The target is a MafI family immunity protein from Bacteroidota, possibly a single domain of it.

Target sequence: MINEILTLDDVKQFAKELISEGLSFHPDDDFHDYVNLETKEPTYSEEEAGLRNKLMDKCFEICEQEDVDIYTLMMEEFLLETGLNKIIPLPSNE

Starting nanobody (VHH) binder, with each chain numbered sequentially: QVQLVESGGGLVQAGGSLRLSCAASGSTRGIVLMGWYRQAPGKQRELVAAIVLDSYTYYGDFVKGRFTISRGNAKNTVYLQMNSLSVEDTAVYYCAAIVQGRGNVLDDYWGQGTQVTVSS

This is the structural model for those sequences.
């Protein structure tokens, strides 16, 4: 897991890592609330969830600094990483 | 193992409206997209509307604001409100769901389709 968010590229890398874990996340979610539905266990330990919440807070800061809509950016990364962009055009004006 | 059941198709006069419903059942937890496709005779199947992660909606260019996809409060149900229908909208409408598996493998599931016929 990436451990620092300093640039927009880091924001994208964090999103890619979350998506590769099979997580359909929303930027507003608290990572403590995710549960593995097969095992009924929390998806993340207290430390893992806290780290991811902190990293997401940094993603909000970087996106604000760069005047980027974090929700659009995260949806674009989801579409790209899953391959759904082959049937759903990217939400940005591209 | 997702099962999709469409309803709401039928015969309608041009300028009229129909509301399609699709209910998903089975292993629905991994659904990342629900949507509607259509296929008219002699044409390729085309995407009408989709909802991604219950937040992002997409409409095909031909929709031109006439259709609205929405999610119901019922578990795993989506609707397609179709207004200002014309004969060009005559087609079989299919509900689709895409499930994300491990390693970003996508599986698609389809309903049996519901006929929409628009008469002039």
């Amino acid at each position: 897991m990436i451990n620092e968010i300093l640039t927009l590229d880091d924001v994208k890398q964090f999103a890619k890592e979350l998506i590769s874990e099979g997580l359909s996340f929303h930027p507003d979610d608290d990572f403590h609330d995710y549960v593995n539905l097969e095992t009924k266990e929390p998806t993340y330990s207290e430390e893992e969830a806290g780290l991811r919440n902190k990293l997401m807070d940094k993603c909000f800061e970087i996106c604000e600094q760069e005047d980027v809509d974090i929700y659009t950016l995260m949806m674009e990364e989801f579409l790209l990483e899953t391959g759904l962009n082959k049937i759903i055009p990217l939400p940005s004006n591209e | 193992q997702v099962q999709l059941v469409e309803s709401g198709g039928g015969l309608v006069q041009a300028g009229g409206s129909l509301r399609l419903s699709c209910a998903a059942s089975g292993s629905t937890r991994g659904i990342v997209l629900m949507g509607w496709y259509r296929q008219a005779p002699g044409k390729q199947r085309e995407l009408v509307a989709a909802i991604v992660l219950d937040s992002y909606t997409y409409y095909g260019d031909f929709v031109k604001g006439r259709f609205t996809i929405s999610r119901g409060n019922a578990k795993n149900t989506v609707y397609l409100q179709m207004n200002s229908l014309s004969v060009e909208d005559t087609a079989v409408y299919y509900c689709a769901a895409i499930v994300q598996g491990r390693g970003n493998v996508l599986d698609d599931y389809w309903g049996q389709g519901t006929q929409v016929t628009v008469s002039s």

All structures and binding changes described here come from computer prediction, and none has been measured in the lab.

What do Q100T and N104K do in the binder's CDR3 loop? Gln100 only grazes the target's Ser24, Phe78 and Thr82, while Asn104 hydrogen-bonds to the backbone of target Glu81 and rests against Thr82.

Result: The modelled interaction gets much weaker, and the starting design remains the current lead. The variant has no reliable pose from which to read contacts. One possibility is that the long, charged lysine cannot reproduce asparagine's compact hydrogen bond.

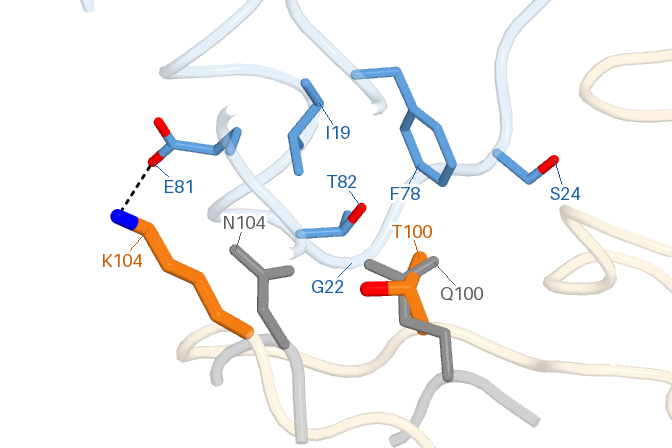
N104K and Q100T, with old side chains in gray, new ones in orange, and target residues including Phe78, Glu81 and Thr82 in blue. Throughout, dashed lines are the polar contacts of just the one model drawn; the description keeps to bonds found in a majority of the models.

How does the binder respond to L53F with L106T? Leu53 in CDR2 lies against the target's Met75 and Phe78, and Leu106 in CDR3 against target Leu84.

Result: The pair is computed to be strongly unfavorable and is dropped. The binder's placement becomes uncertain. A rigid ring may fit poorly against the target helix, or threonine may cover Leu84 less well.

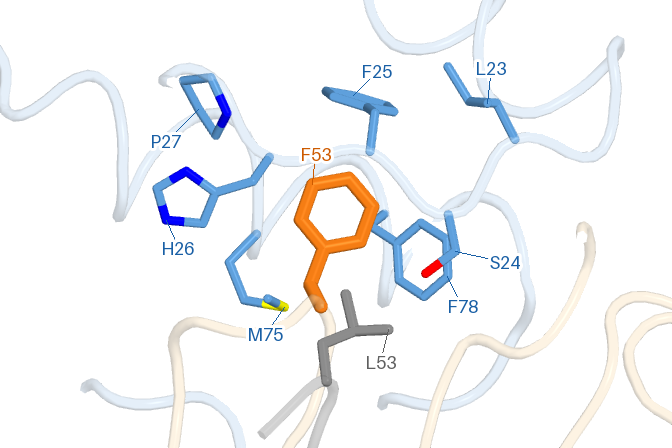
L53F beside target Ser24, Phe25, Met75 and Phe78.

What happens when CDR2 takes A50V and Y56I? Ala50 lightly brushes the target's Ile88, whereas Tyr56 spreads across target Met75, Ile88 and Pro91.

Result: This variant is far inferior to the current lead by the score, with no dependable binding geometry. Isoleucine may lack the breadth to span that nonpolar patch, though crowding by the added valine could also contribute.

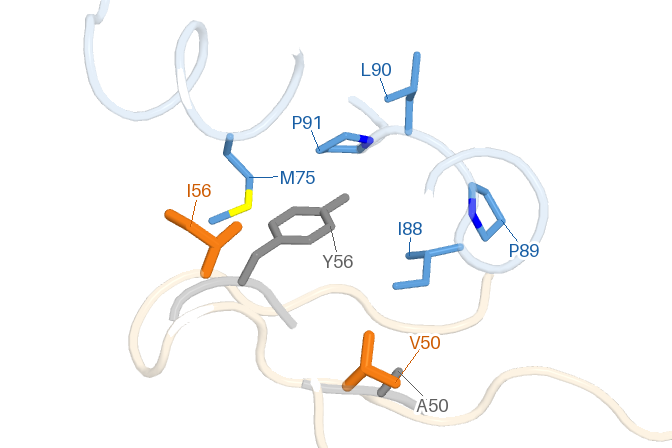
Y56I and A50V near target Met75, Ile88 and Pro91.

What comes of adding one tyrosine to CDR2 and removing another, through L53Y and Y58V? Leu53 contacts the target's Met75 and Phe78, and Tyr58 covers target Ile88 and Pro89.

Result: The mutations are predicted to impair binding severely, and neither is kept. No clear pose emerges. Aromatic rings often stack well on proline, which valine cannot mimic, and tyrosine may be too bulky for binder position 53.

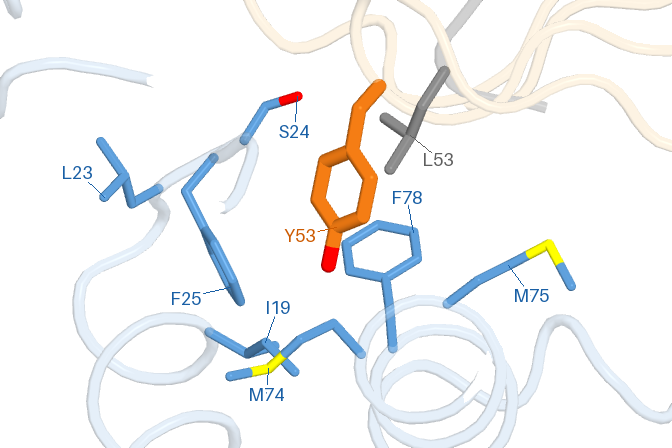
L53Y among target Ser24, Phe25, Met75 and Phe78.

How do L33V in CDR1 and Y58F in CDR2 fare? The binder's Leu33 and Tyr58 both lean on target Ile88, and Tyr58 also meets target Pro89.

Result: The modelled interaction gets far weaker, so the current lead stays. The complex is too uncertain to interpret. Both mutations are chemically modest, which suggests that leucine's reach, tyrosine's hydroxyl or both matter here.

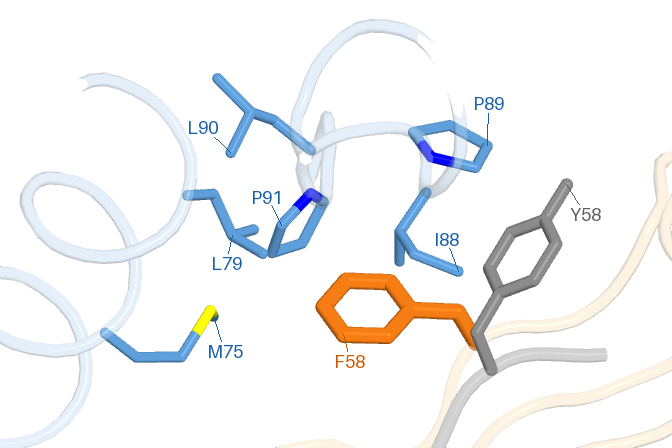
Y58F next to target Ile88, Pro89 and Leu90.

What is the effect of Y56L plus L106N? The binder's Tyr56 sits on target Met75, Ile88 and Pro91, and its Leu106 on target Leu84.

Result: The combination is computed to be highly unfavorable and is set aside. It yields no trustworthy pose. Losing a ring in one loop and making a leucine polar in another plausibly removes too much nonpolar surface.

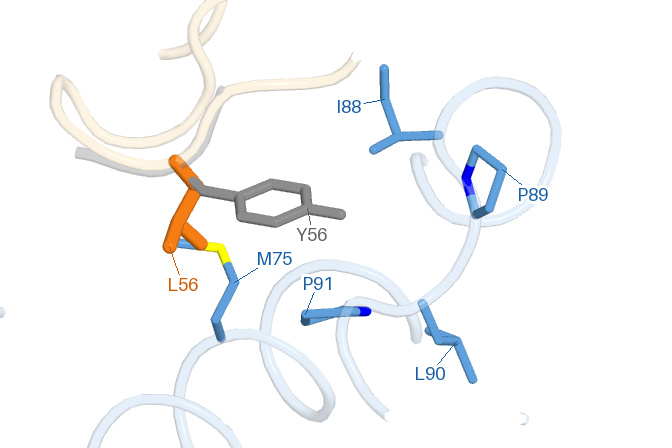
Y56L, overlaid on the current lead's pose, with target Met75, Ile88 and Pro91.

What follows from V52Y and N104L? Val52 in CDR2 nestles against the target's Met75 and Phe78, while the binder's Asn104 touches target Thr82 and bonds to the Glu81 backbone.

Result: By the score this variant is greatly inferior, and it is discarded. Its position on the target is unresolved. Tyrosine may overfill the space that valine occupies, and a leucine side chain cannot form hydrogen bonds.

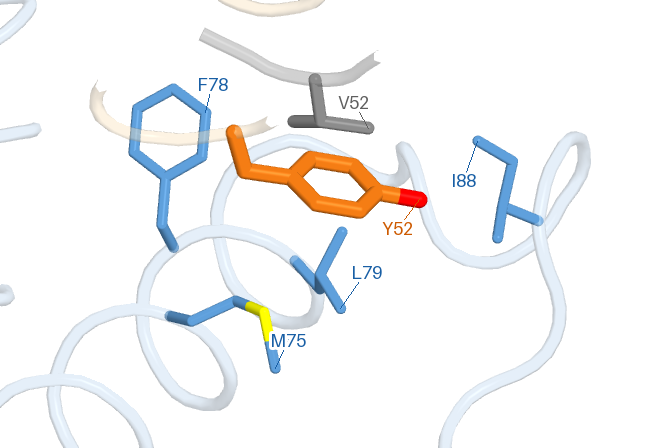
V52Y facing target Met75, Phe78, Leu79 and Ile88.

What if two CDR2 neighbors grow, through S55Y and Y56W? Ser55 just skims the target's Met75, and Tyr56 lies over target Met75, Ile88 and Pro91.

Result: The pair is predicted to impair binding, leaving the current lead in place. Tyr55 now rests on target His26 and Met75, and Trp56 keeps the same partners as the tyrosine it replaces. These contacts do not explain the decline.

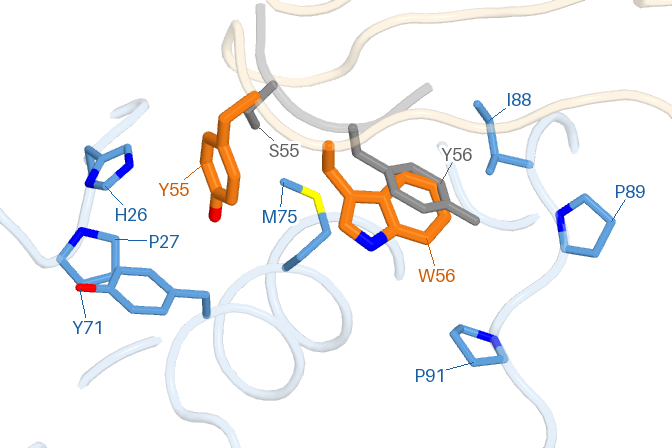
Y56W and S55Y with target His26, Met75, Ile88 and Pro91.

How does L33S combine with N104F? The binder's Leu33 touches target Ile88, and its Asn104 engages the target's Glu81 backbone and Thr82.

Result: The modelled interaction becomes much weaker, and both mutations are left behind. No pose is convincing. Serine probably gives up hydrophobic contact with Ile88, while phenylalanine lacks asparagine's hydrogen-bonding amide.

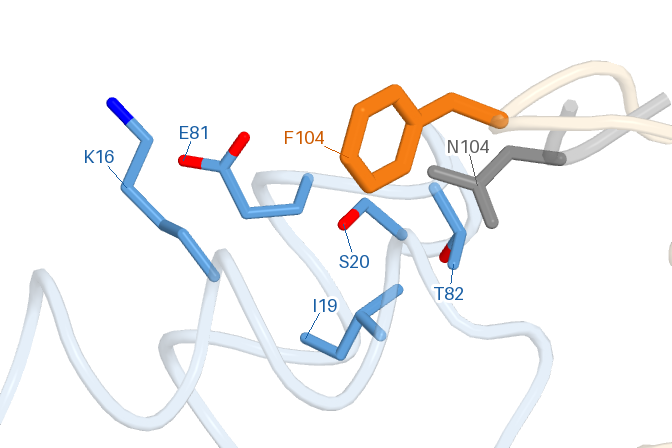
N104F near target Ile19, Glu81 and Thr82.

And if N104F is paired with D54Y instead? Asp54 in CDR2 has no consistent contact with the target, while the binder's Asn104 meets target Glu81 and Thr82.

Result: This pairing is also computed to be very unfavorable, has no settled pose and is not kept. The shared N104F is a natural suspect, but replacing Asp54 could separately disturb the shape of CDR2.

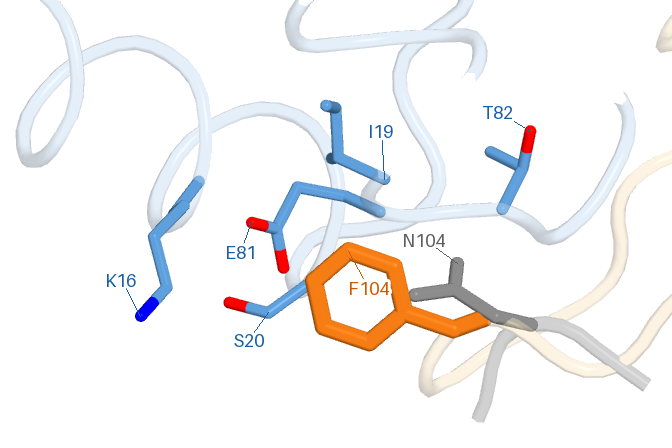
N104F in this variant, alongside target Lys16, Ser20, Glu81 and Thr82.

What do two phenylalanines in CDR3, Q100F and N104F, bring? Gln100 has only glancing contact with target Ser24, Phe78 and Thr82, and Asn104 supplies the hydrogen bond to target Glu81.

Result: The variant is far inferior by the score, and the current lead holds. It cannot be placed reliably. N104F has now fared badly with three different partners, which casts doubt on it and says little about a ring at binder position 100.

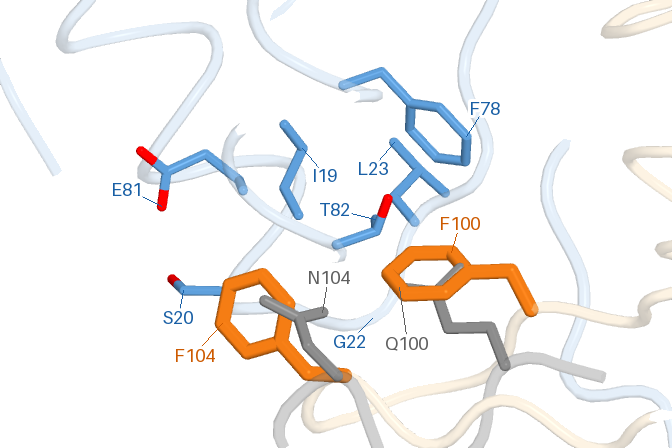
Q100F and N104F around target Ile19, Phe78, Glu81 and Thr82.

Where do V52T and Y58L take the design? The binder's Val52 presses on target Met75 and Phe78, and its Tyr58 on target Ile88 and Pro89.

Result: They are predicted to impair binding sharply and are not retained. The binding geometry is unclear. Threonine resembles valine in shape but brings a hydroxyl to a greasy surface, and leucine lacks tyrosine's flat face; either could be costly.

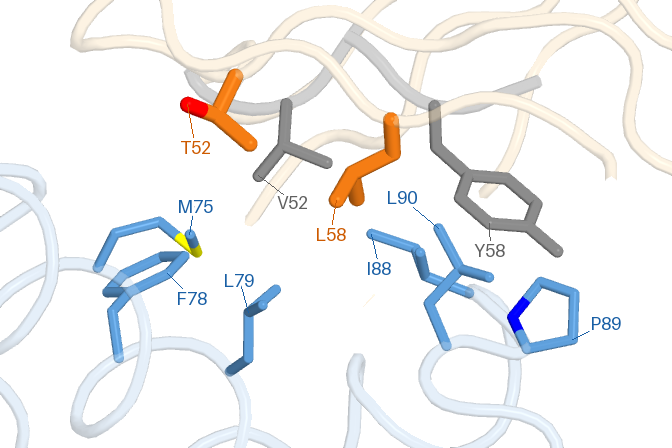
Y58L and V52T by target Met75, Phe78, Ile88 and Pro89.

What happens when Y56Q and Y58I replace two CDR2 tyrosines at once? Between them, these rings cover the target's Met75, Ile88, Pro89 and Pro91.

Result: The modelled interaction gets far weaker, so the starting design is still the current lead. Although no firm pose is available, the outcome fits the idea that this proline-containing stretch of the target prefers aromatic partners.

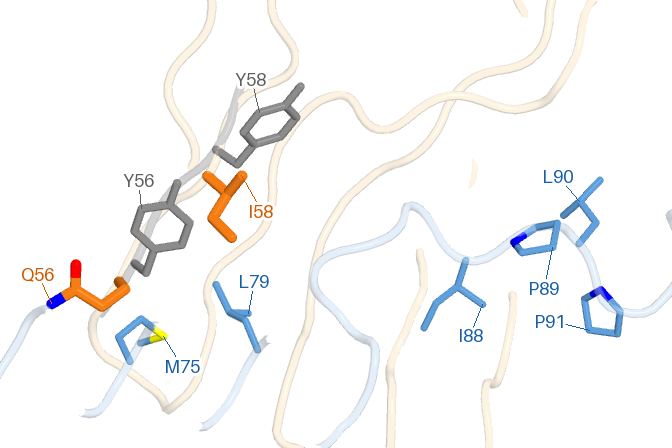
Y56Q and Y58I opposite target Met75, Ile88, Pro89 and Pro91.

What do tryptophans in CDR2 and CDR3, S55W and Q100W, change? Ser55 scarcely reaches the target's Met75, and Gln100 makes similarly faint contact with target Ser24, Phe78 and Thr82.

Result: The pair is computed to be strongly favorable, and this variant becomes the current lead. Trp55 hydrogen-bonds to the backbone of target Phe25 and fits against His26, Pro27, Tyr71 and Met75. Trp100 lies on target Ile19 and Thr82. Meanwhile, the binder's Tyr56 loses target Ile88, and its Asn104 loses both the Glu81 bond and the Thr82 contact.

The gain probably comes from putting large rings where the old side chains contributed little. Tryptophan offers a broad packing surface together with a ring NH that can donate a hydrogen bond. This variant alone cannot divide the credit between the two mutations.

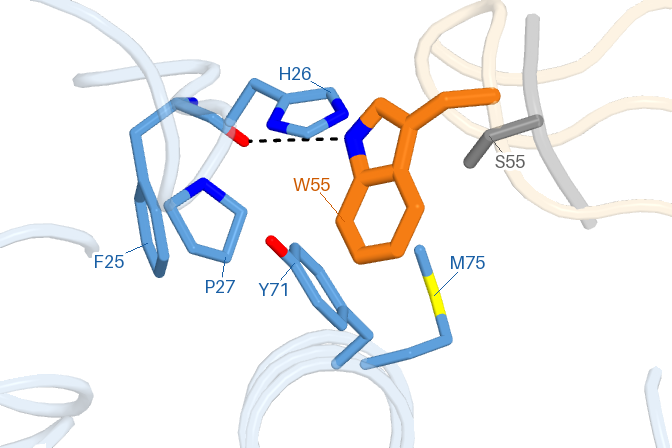
S55W amid target Phe25, His26, Pro27, Tyr71 and Met75.

How does the current lead take W55Q with Y58I? Its Trp55 bonds to the target's Phe25 backbone and contacts His26, Pro27, Tyr71 and Met75, while its Tyr58 covers target Ile88 and Pro89.

Result: The variant is markedly inferior by the score, so both aromatic residues stay. A reliable pose is lost. Glutamine can donate a hydrogen bond but presumably cannot match tryptophan's packing, and removing Tyr58 may add to the damage.

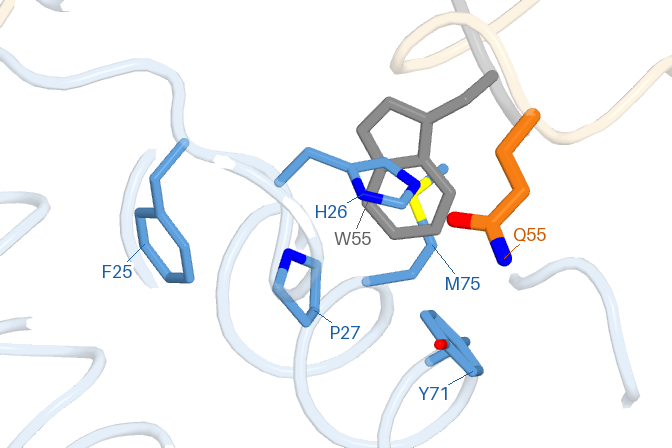
W55Q with target Phe25, His26, Pro27 and Tyr71.

What about R29W and L53M? In the current lead, Arg29 of CDR1 forms a salt bridge with target Glu38, and Leu53 of CDR2 touches target Ser24, Met75 and Phe78.

Result: Predicted binding is essentially unchanged, and neither mutation is adopted. Trp29 rests on target Leu37, Met53 keeps leucine's partners, and the binder's Val52 picks up target Ile88. New packing may offset the lost salt bridge, and flexible methionine seems an adequate substitute for leucine.

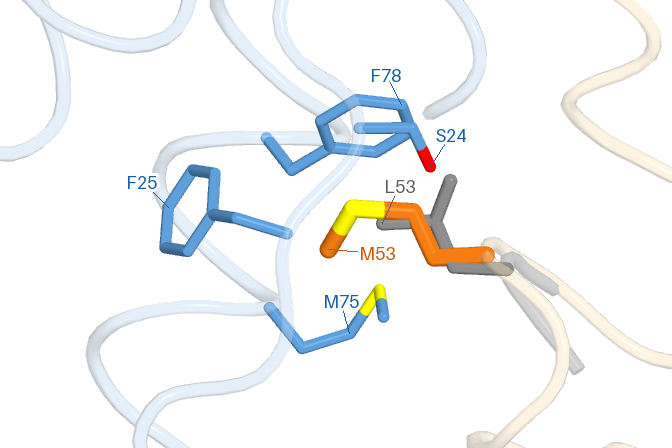
L53M against target Ser24, Phe25, Met75 and Phe78.

What is the effect of R29N together with W100G? The binder's Arg29 pairs with target Glu38, and its Trp100 covers target Ile19 and Thr82.

Result: The modelled interaction stays about as strong, and the current lead is retained. Asn29 only brushes target Leu37, and Gly100 makes no lasting contact. Since the whole side chain at position 100 can go, Trp55 likely supplied most of the earlier gain, although R29N makes this an imperfect test.

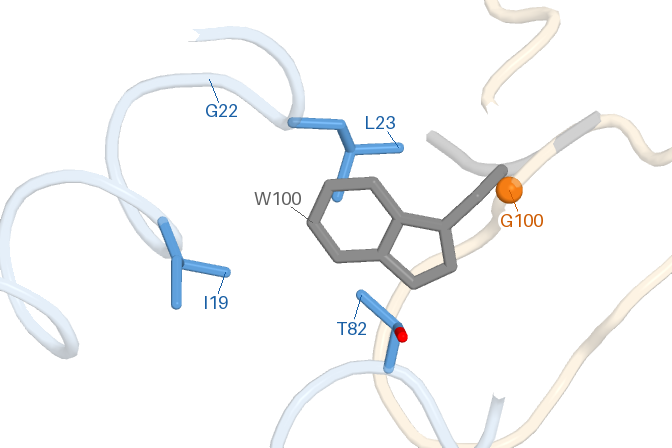
W100G near target Ile19, Gly22, Leu23 and Thr82.

How do R29H and L106S compare with the current lead? They replace the binder's Arg29, salt-bridged to target Glu38, and its Leu106, which leans on target Leu84.

Result: The two designs are roughly level by the score, so nothing is carried forward. His29 lies against target Leu37, while Ser106 has no persistent partner. Neither original contact appears essential, at least in a binder that has the two added tryptophans.

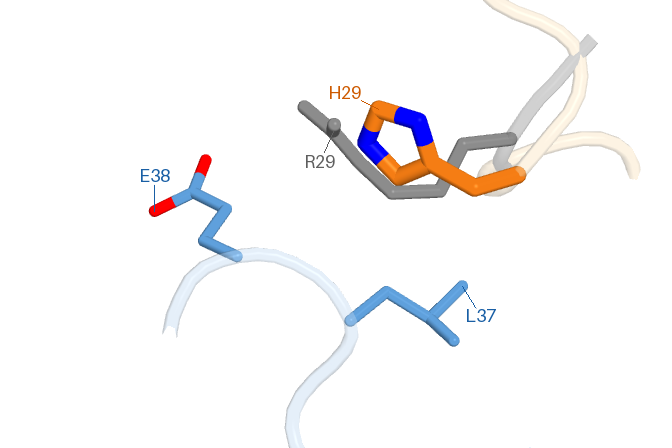
R29H beside target Leu37 and Glu38.

What do R29K and L53I produce? The binder's Arg29 offers its positive charge to target Glu38, and its Leu53 sits against target Ser24, Met75 and Phe78.

Result: The mutations are predicted to improve binding, and both enter the current lead. Lys29 preserves the salt bridge and also packs against Glu38, Ile53 keeps leucine's partners, and the binder's Val32 regains a contact with target Leu84 that the starting design had. Keeping charge and hydrophobicity while adjusting shape may refine the fit, but neither mutation is tested alone.

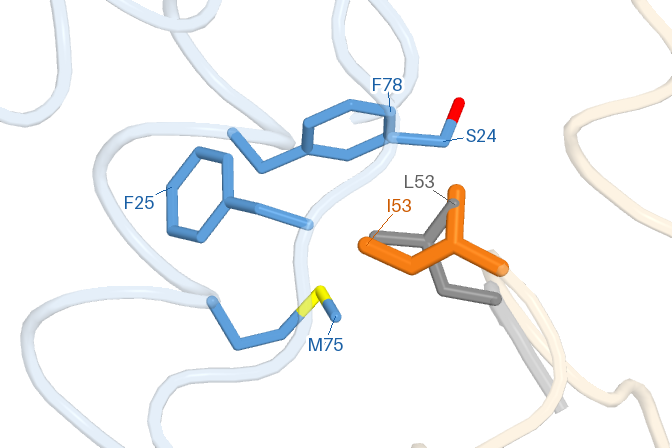
L53I next to target Ser24, Phe25, Met75 and Phe78.

The best design overall carries R29K, L53I, S55W and Q100W. It is far superior to the start by the score, and its interface is predicted with confidence.

Final sequence: QVQLVESGGGLVQAGGSLRLSCAASGSTKGIVLMGWYRQAPGKQRELVAAIVIDWYTYYGDFVKGRFTISRGNAKNTVYLQMNSLSVEDTAVYYCAAIVWGRGNVLDDYWGQGTQVTVSS

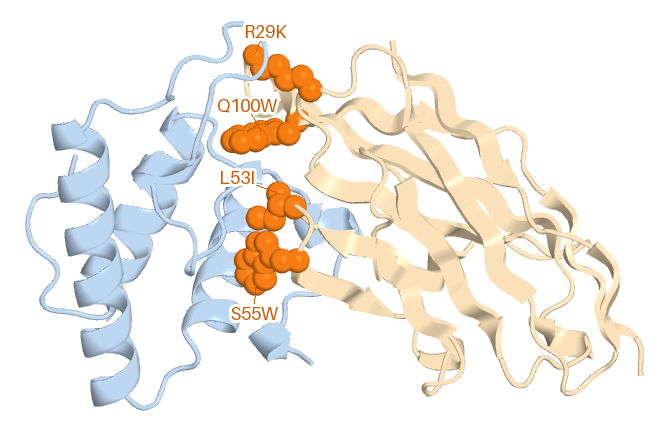
The whole final complex, with the target in pale blue, the binder in pale orange and the side chains that differ from the start as orange spheres.

Against this target, the predictions favor a largely hydrophobic interface centered on CDR2. The clearest preference is for tryptophan at binder position 55, bonding to the target's Phe25 backbone and packing among His26, Pro27, Tyr71 and Met75. The target helix bearing Met75 and Phe78 suits nonaromatic, nonpolar partners: valine at binder position 52 and isoleucine at 53, where leucine and methionine also appear workable. The binder's Leu33, Tyr56 and Tyr58 cover target Ile88, Pro89 and Pro91, and its Val32, Ile98 and Leu106 gather around target Leu84.

Lysine at binder position 29 complements target Glu38, though positions 29, 100 and 106 tolerate substitution in designs containing Trp55. The predictions argue against rings at binder positions 52 and 53, shortening Leu33, and replacing Trp55, Tyr56, Tyr58 or, at least in the starting design, Asn104. Each of these cautions rests on paired mutations, so the share of any single position remains an inference.